# Mutating a minibinder against a SnoaL-like domain-containing protein

The binder covered a patch of a SnoaL-like domain-containing protein formed by a helix, a little of a strand and several loops. Aromatic side chains and a proline made up the middle of this surface, with charged and polar groups around them.

Target sequence: MKKSLFIAFLLLTVFSWNSLNAQVKNTEENIKAVKRQINKTIGSWHKAAASAKFEDYFELMTEDAIFIGTDATENWTLPEFKKFSKPYFDAGKAWSFSTLERNLYVHENIMLAWFDELLDTQMGICRGSGVLMKEDGKWKIHHYVLSIAIPNENVDEITAIKKEFDTKLISKLTKN

Starting 64-residue minibinder: GLTPEEAFQQKLQSFFRFFRMMKKELKNEGESVADFKARMYKGFADTYGDSPSALDQFRAVLAE

In silico complex, binder last:
Amino acid sequence: MKKSLFIAFLLLTVFSWNSLNAQVKNTEENIKAVKRQINKTIGSWHKAAASAKFEDYFELMTEDAIFIGTDATENWTLPEFKKFSKPYFDAGKAWSFSTLERNLYVHENIMLAWFDELLDTQMGICRGSGVLMKEDGKWKIHHYVLSIAIPNENVDEITAIKKEFDTKLISKLTKN
Amino acid sequence: GLTPEEAFQQKLQSFFRFFRMMKKELKNEGESVADFKARMYKGFADTYGDSPSALDQFRAVLAE
């Protein structure tokens, strides 16, 4: 009786250990596949802008996505961003960002992800940062922030250049 | 905050600023300046054509 319970306990722990190891390996392979899907989404999204494919570009965004431009006043809902961008897409060119590097992070629920990237742009190096959500089996951009990256040794000069703009905007935002 | 008219004007200024920054890249190789301006105006008017003020402002930007 005592010996059979010990043997049964040992068998249960070995089974649980093997199941856990298989789950960990499968999860790692699944995350890699998800990251490839997300990289494809973001890459196609940037390519659609560079190729002036308006419908392809916005189909890769959620209906309630937010796009934040490099100017501090630029915080756009999807309808506002469509209205801003449509004349550029219709003119046959929008913007062309080349990815220099990207870091992807996938939530354990495999329904939410976030990333940061460095981009080569006509404004120099920008950092893009965003969130993706999985909708109907497809990864879509839900939030994106684009910022010009400023080297630390240039911060004082850039701060001085933009001081008048910042002073006015700070005053406006703090008086509400 | 902003009234609807002030918010609209702010978004127009974002459009014009981006246009000024990008106009060399937006112009096609071999396209004349006149053809470029006409193409950009047509695209803008297709989106903003219900605002005479917006059209006048973009004409001024194109004349820069």

Every structure and outcome here was computed, and none was measured at the bench. Each round mutated the reference, meaning the best design so far, and was compared with it. Residues numbered up to 64 are the binder's, and all higher numbers named are the target's.

## Round 1

The first helix received Q to T at position 10, K to M at 11 and S to L at 14. Q10 had rested on T73, K11 formed a salt bridge with E80, and S14 hydrogen-bonded to E74.

The set was predicted to be strongly deleterious, with no reliable placement of the binder. Methionine and leucine cannot supply those polar bonds, which may have mattered beside an acidic patch.

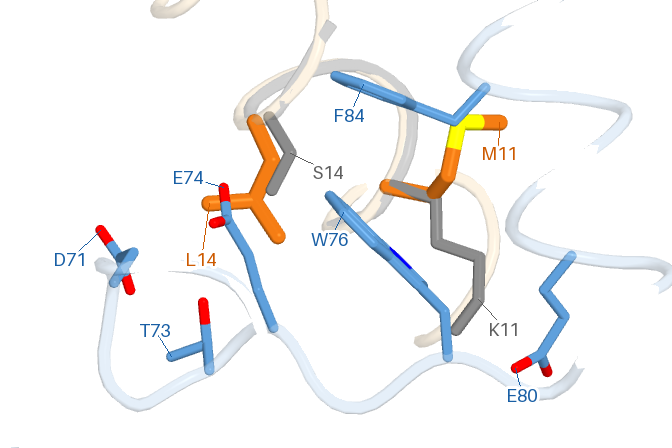
K to M at 11 and S to L at 14, overlaid on the earlier pose near E74 and E80, with old side chains gray, new ones orange and target residues blue. Each close-up shows one of several predicted models, with close polar atoms joined by dashes; the text counts only contacts that most of the models share.

## Round 2

The mutations were F to V at position 19 and M to S at 21, both in the first helix. F19 had lain against Y88, also making a backbone hydrogen bond, and M21 against M123.

Together they were predicted to be highly deleterious. Neither smaller residue kept a stable contact, and the binder shifted, losing T73 and E80. The larger hydrophobic side chains probably helped hold it in register.

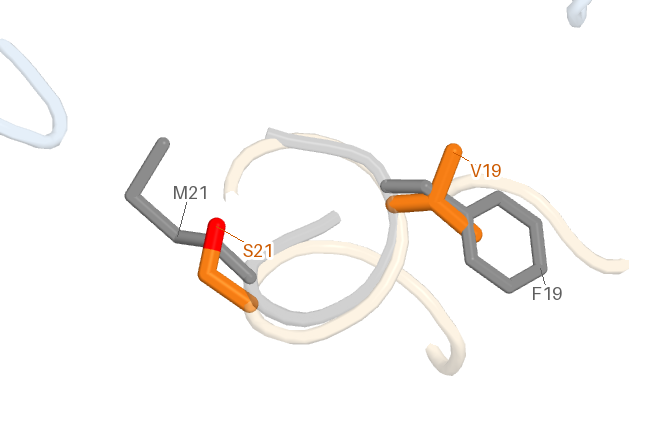
F to V at 19 and M to S at 21, with the old binder overlaid on the new pose.

## Round 3

This round combined F to N at position 19, M to F at 21 and G to A at 43. F19 had contacted Y88 and M21 had contacted M123, while G43, in the second helix, only grazed P87.

The predicted effect was strongly deleterious. F21 reached Q122 and M123, and A43 met P87, but N19 kept only the backbone bond to Y88. Losing the ring at 19, as in round 2, was a plausible cause.

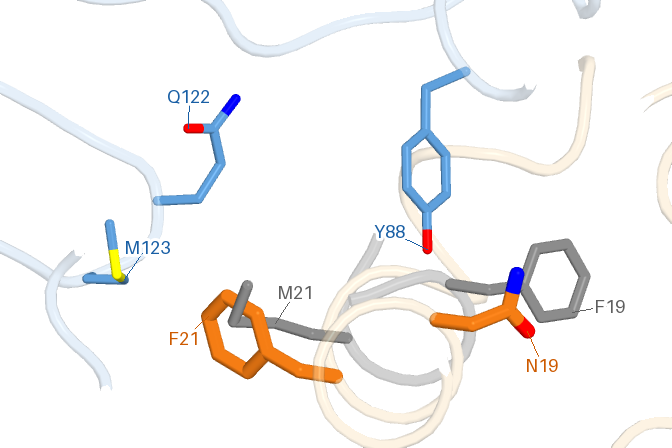
F to N at 19 and M to F at 21, with Y88, Q122 and M123.

## Round 4

The second helix took F to Y at position 36 and T to V at 47. F36 had no lasting target contact, and T47 sat against K83 and P87.

The pair was predicted to be neutral and was not kept. Y36 stayed off the target, while V47, similar in shape to threonine, retained the same partners. The hydroxyl at 47 seemed dispensable.

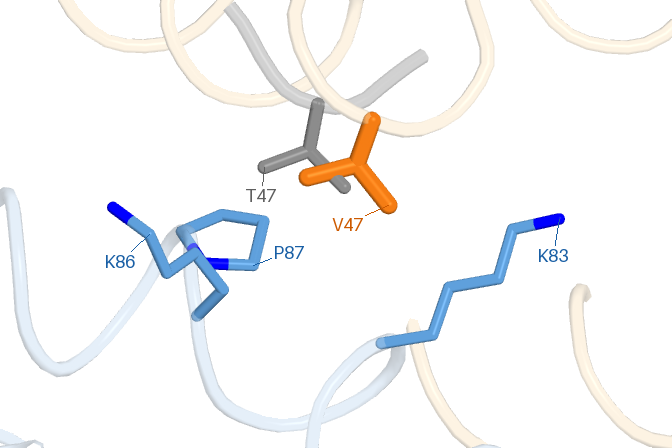
T to V at 47, beside K83, K86 and P87.

## Round 5

F to E at position 18 came with Y to S at 48. F18 had nestled among F84, Y88 and W95, and Y48 lay along K83, hydrogen-bonding to its backbone.

This was predicted to be severely deleterious, leaving no dependable pose. A carboxylate is costly to bury among aromatic rings, and serine lacks tyrosine's reach, so either could have been responsible.

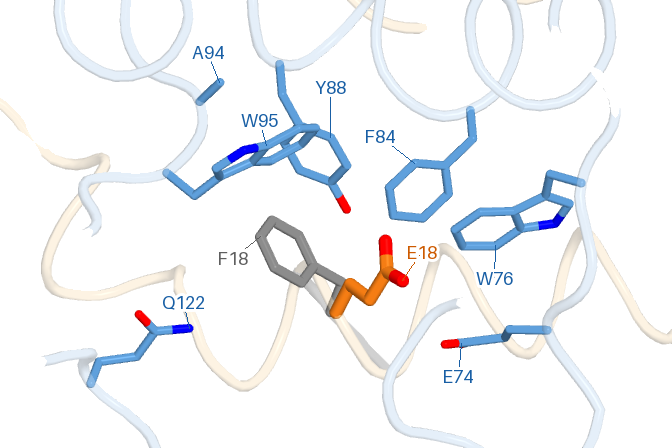
F to E at 18, overlaid on the earlier pose near F84, Y88 and W95.

## Round 6

The first helix carried F to Y at position 8 and L to V at 26. F8 had brushed K83, and L26 leaned on Y88 and K93.

The prediction was deleterious. Y8 remained marginal, V26 kept K93 but lost Y88, and the binder's D46 came near the target's D90. Charge repulsion or valine's poor fit to helices may have contributed.

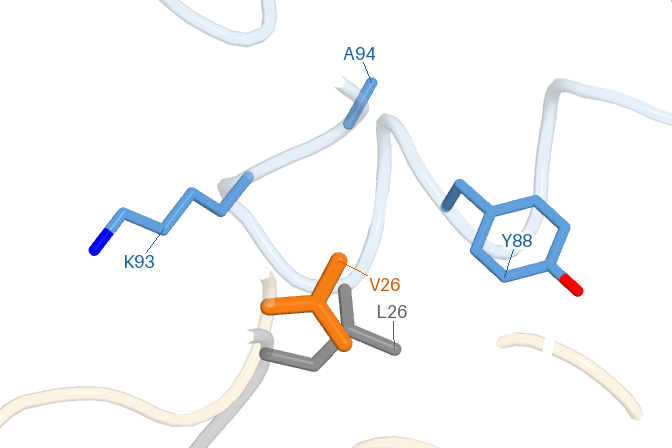
L to V at 26, with Y88, K93 and A94.

## Round 7

The mutations were L to I at position 2, S to V at 14 and R to L at 39. L2, in a loop, had touched K172. S14 hydrogen-bonded to E74, and R39 to the backbone of A91.

They were predicted to be strongly deleterious. I2 left the target, V14 touched E74, W76 and F84, and L39 rested on A91. The nonpolar contacts apparently did not repay the lost hydrogen bonds, and F19 also lost its packing against Y88.

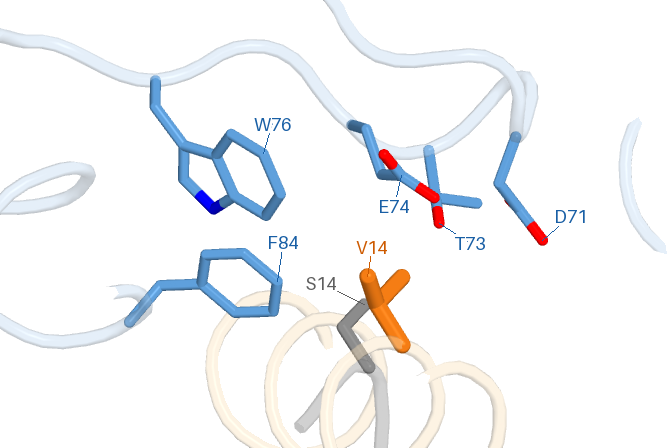
S to V at 14, near E74, W76 and F84.

## Round 8

M to F at position 22 joined L to K at 26 and R to E at 39. M22 had contacted Q122, L26 met Y88 and K93, and R39 bonded to A91.

The combination was predicted to be deleterious. F22 spread across Y88, K93, A94 and Q122, but K26 lost contact and E39 scarcely reached A91. Glutamate cannot donate arginine's hydrogen bond, and lysine may have been repelled by K93.

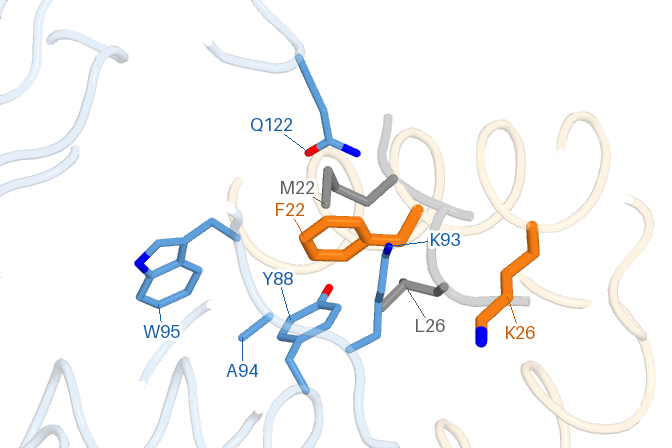
M to F at 22 and L to K at 26, with Y88, K93, A94 and Q122.

## Round 9

The first helix took K to R at position 11, F to Y at 18 and E to L at 25. K11 had paired with E80, F18 sat among F84, Y88 and W95, and E25 made a backbone hydrogen bond with K93.

A deleterious effect was predicted. The old contacts survived, while R11 added W76, Y18 bonded to the backbone of A94, and L25 added Q122. These gains did not explain the result, although partly burying the Y18 hydroxyl may have been costly.

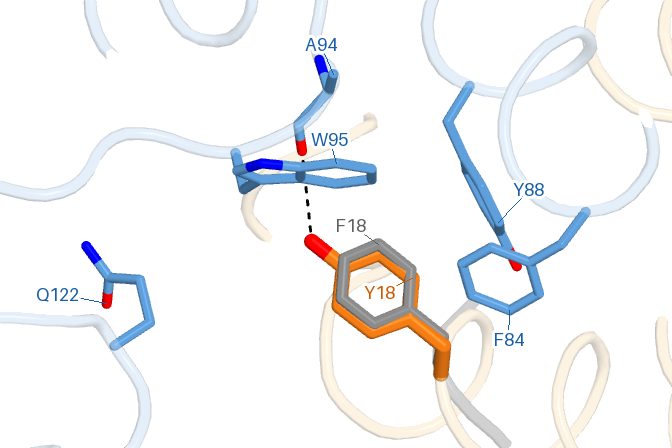
F to Y at 18, among F84, Y88, A94 and W95.

## Round 10

This round combined E to S at position 25, F to Y at 36 and G to A at 43. E25 had its backbone bond with K93, F36 lacked a stable contact, and G43 skimmed P87.

The set was predicted to be beneficial and became the reference. S25 kept the bond and Y36 stayed clear, while A43 fitted against P87, D90 and A91, and Y48 gained P87. Alanine may have filled a gap and steadied the second helix, but its contribution was not isolated, and it had not rescued round 3.

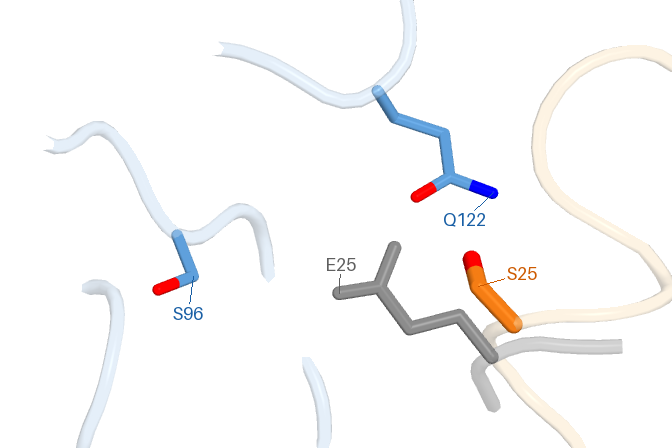
E to S at 25, near S96 and Q122.

## Round 11

The mutations were F to P at position 8, R to H at 17 and Y to D at 48. F8 had lightly touched K83, R17 formed a salt bridge with D71, and Y48 engaged K83 and P87.

The outcome was predicted to be highly deleterious, and the binder's placement became uncertain. Proline could have disrupted the first helix, histidine is short and mostly uncharged, and aspartate offers no ring to lay against P87.

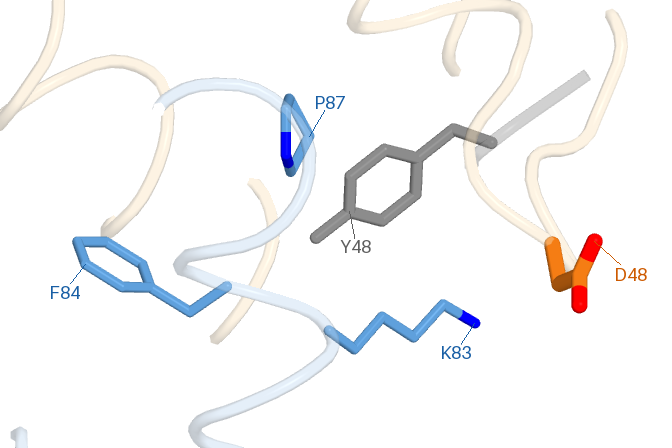
Y to D at 48, overlaid on the earlier pose beside K83, F84 and P87.

## Round 12

F to L at position 15 was paired with M to Q at 40. From the first helix, F15 had contacted F84, P87 and Y88. From the second, M40 met Y88 and A91.

The pair was predicted to be strongly deleterious. L15 lost P87, as did T47, and Q40 only grazed A91. A smaller side chain and a more polar one probably loosened the hydrophobic cover over the target's helix.

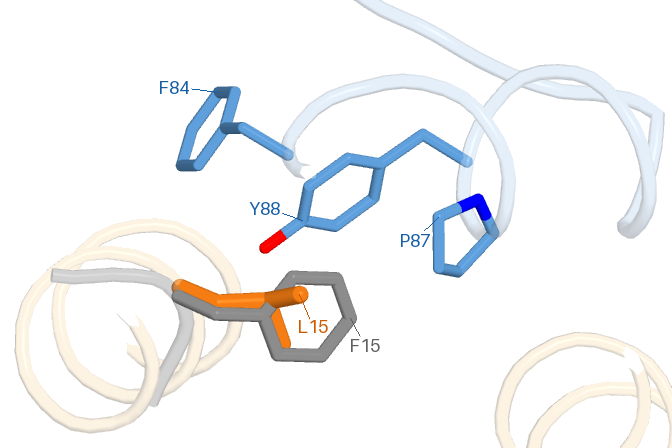
F to L at 15, with F84, P87 and Y88.

## Round 13

F to Y at position 15 accompanied N to Y at 28 and T to M at 47. F15 had lain on F84, P87 and Y88, N28 brushed K93, and T47 touched K83 and P87.

These were predicted to be severely deleterious. Y28 bonded to the backbones of A91 and G92, and M47 added K86. However, Y15 lost F84, and Y48 lost P87 and its bond to K83. Extra bulk may have displaced well-fitted neighbors.

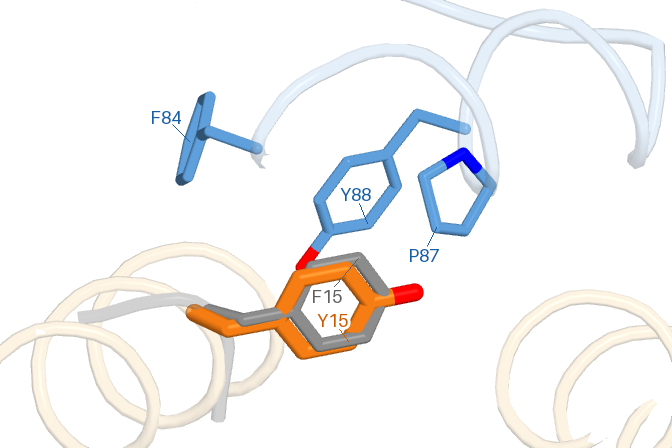
F to Y at 15, with F84, P87 and Y88.

## Round 14

The mutations were S to K at position 25, Y to F at 36 and P to E at 52, in the third helix. Only S25 had a stable target contact, its backbone bond with K93.

The predicted effect was neutral, so the reference stood. K25 kept that bond and reached Q122, while F36 and E52 stayed away. A bond made through the backbone can tolerate varied side chains, which likely applied here.

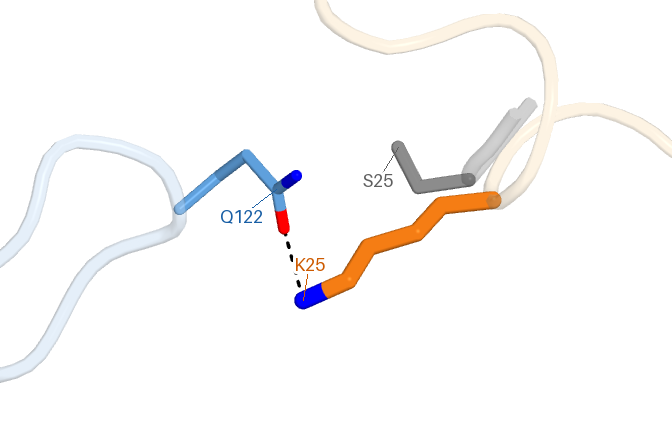
S to K at 25, beside Q122.

## Round 15

This round brought E to D at position 29, R to E at 39 and T to V at 47. E29 had no persistent contact, R39 rested on and bonded to A91, and T47 met K83 and P87.

The set was predicted to be strongly deleterious and gave no trustworthy pose. Since V47 had been tolerated in round 4, suspicion fell mainly on the charge reversal at 39, near the acidic end of the target's helix.

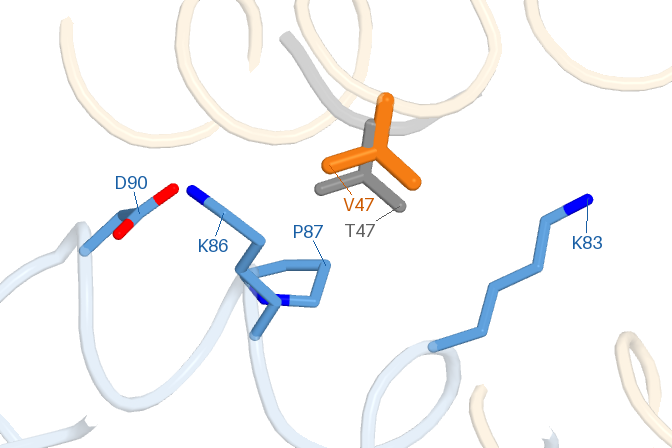
T to V at 47, overlaid on the earlier pose near K83, K86 and P87.

## Round 16

K to Y at position 11 came with F to L at 15 and A to M at 43. K11 had paired with E80, F15 covered F84, P87 and Y88, and A43 touched P87, D90 and A91.

A highly deleterious effect was predicted, with no convincing binding arrangement. The mutations removed a charge and a central ring, and methionine may have overfilled the space at 43.

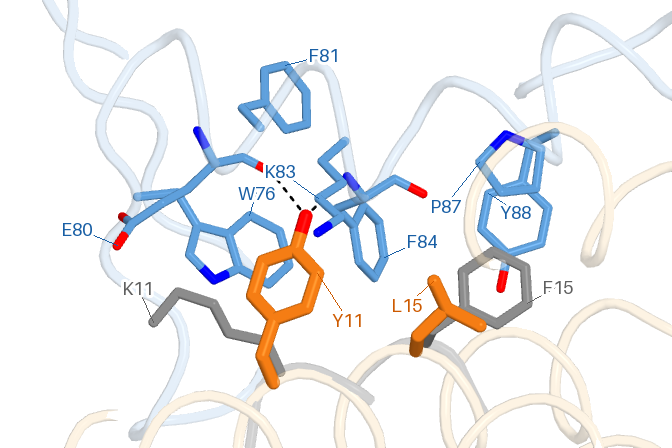
K to Y at 11 and F to L at 15, with E80, F84, P87 and Y88.

## Round 17

The second helix received R to E at position 39 and F to N at 44. R39 had bonded to A91, and F44 made only slight contact with P87.

The pair was predicted to be strongly deleterious, and the pose was unreliable. Every variant lacking R39 had fared worse, though always alongside other mutations. N44 might also have weakened the binder's own core.

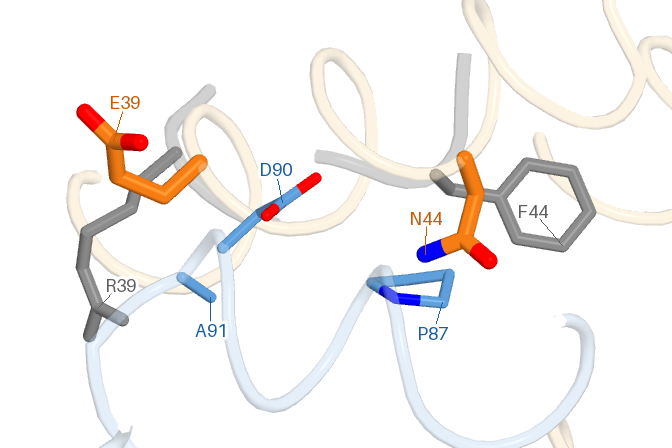
R to E at 39 and F to N at 44, overlaid on the earlier pose near P87, D90 and A91.

## Round 18

L to T at position 26 was combined with E to D at 31, in the loop after the first helix. L26 had leaned on Y88 and K93, and E31 had no stable contact.

The pair was predicted to be beneficial and became the reference. Both new residues only brushed K93, and S25 lost its bond there, but M22 moved from Q122 onto Y88, K93 and A94. Threonine may have made room for this repacking. Size alone was an incomplete explanation, since the variant with V26 had fared worse in round 6.

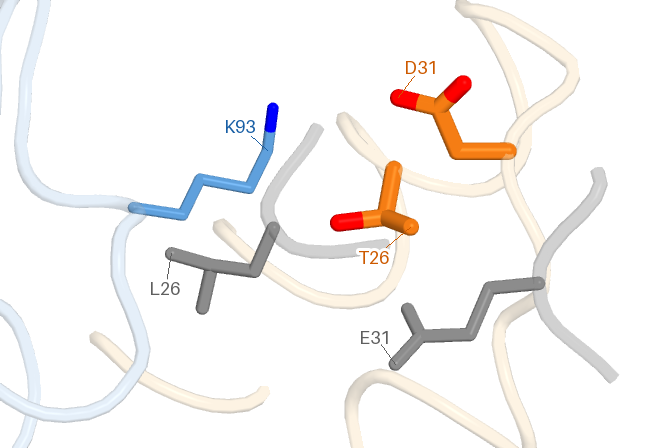
L to T at 26 and E to D at 31 near K93, with the old binder overlaid on the new pose.

## Round 19

The first helix took S to K at position 14, F to G at 19 and T to I at 26. S14 had bonded to E74 and touched W76, F19 lay against Y88, and T26 skimmed K93.

This was predicted to be severely deleterious, with no credible pose. Glycine removed the ring at 19 and probably destabilized the helix, while lysine may have crowded the site at 14.

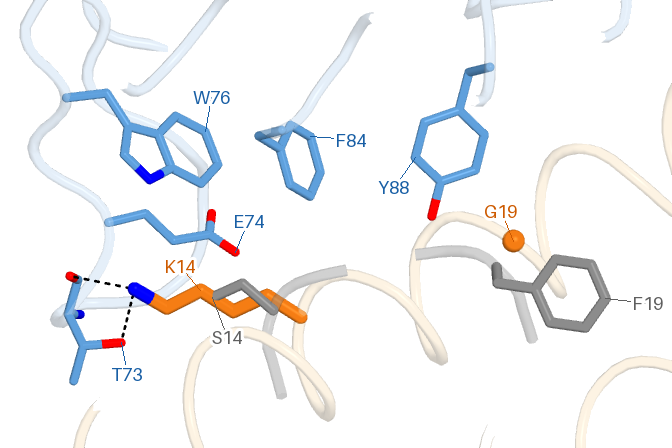
S to K at 14 and F to G at 19, with E74, W76, F84 and Y88.

## What the predictions favor

The best design came from round 18 and carried S25, T26, D31, Y36 and A43. It was predicted to be far better than the start, with a confidently modelled interface.

Final sequence: GLTPEEAFQQKLQSFFRFFRMMKKSTKNEGDSVADYKARMYKAFADTYGDSPSALDQFRAVLAE

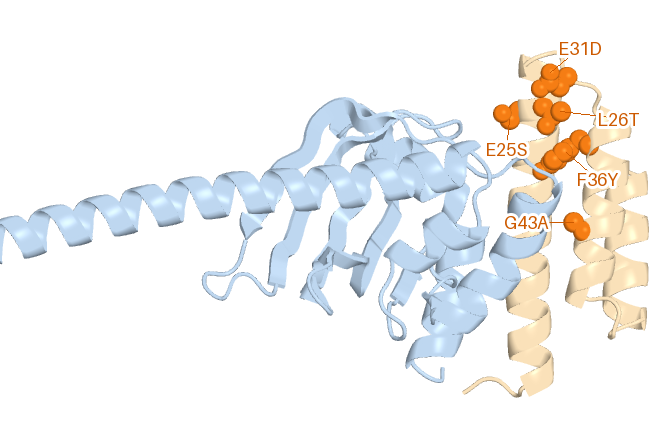
The final complex, with the target pale blue, the binder pale orange and side chains that differ from the start as orange spheres.

Because mutations always came in groups, preferences at single positions remain inferences. The predictions favor a hydrophobic center: phenylalanines at binder positions 15, 18 and 19 over the target's F84, P87, Y88 and W95, flanked by methionines at 21, 22 and 40. Along the target's helix, they favor alanine at 43, threonine or valine at 47, and tyrosine at 48.

Around the edge, they favor K11 paired with E80, a small hydrogen-bonding S14 beside E74, and R39 bonded to the backbone of A91. In the final model, R17 also paired with E74, while E29 and Y36 engaged K93. Threonine at 26 was favored together with aspartate at 31, and positions 25, 36 and 52 appeared more permissive.

The predictions argue against shrinking the central rings or making them polar, replacing the edge's hydrogen-bond donors with hydrophobic or acidic groups, and adding bulk at 43 or 47. Extra contacts were seldom enough when they came at the expense of existing ones.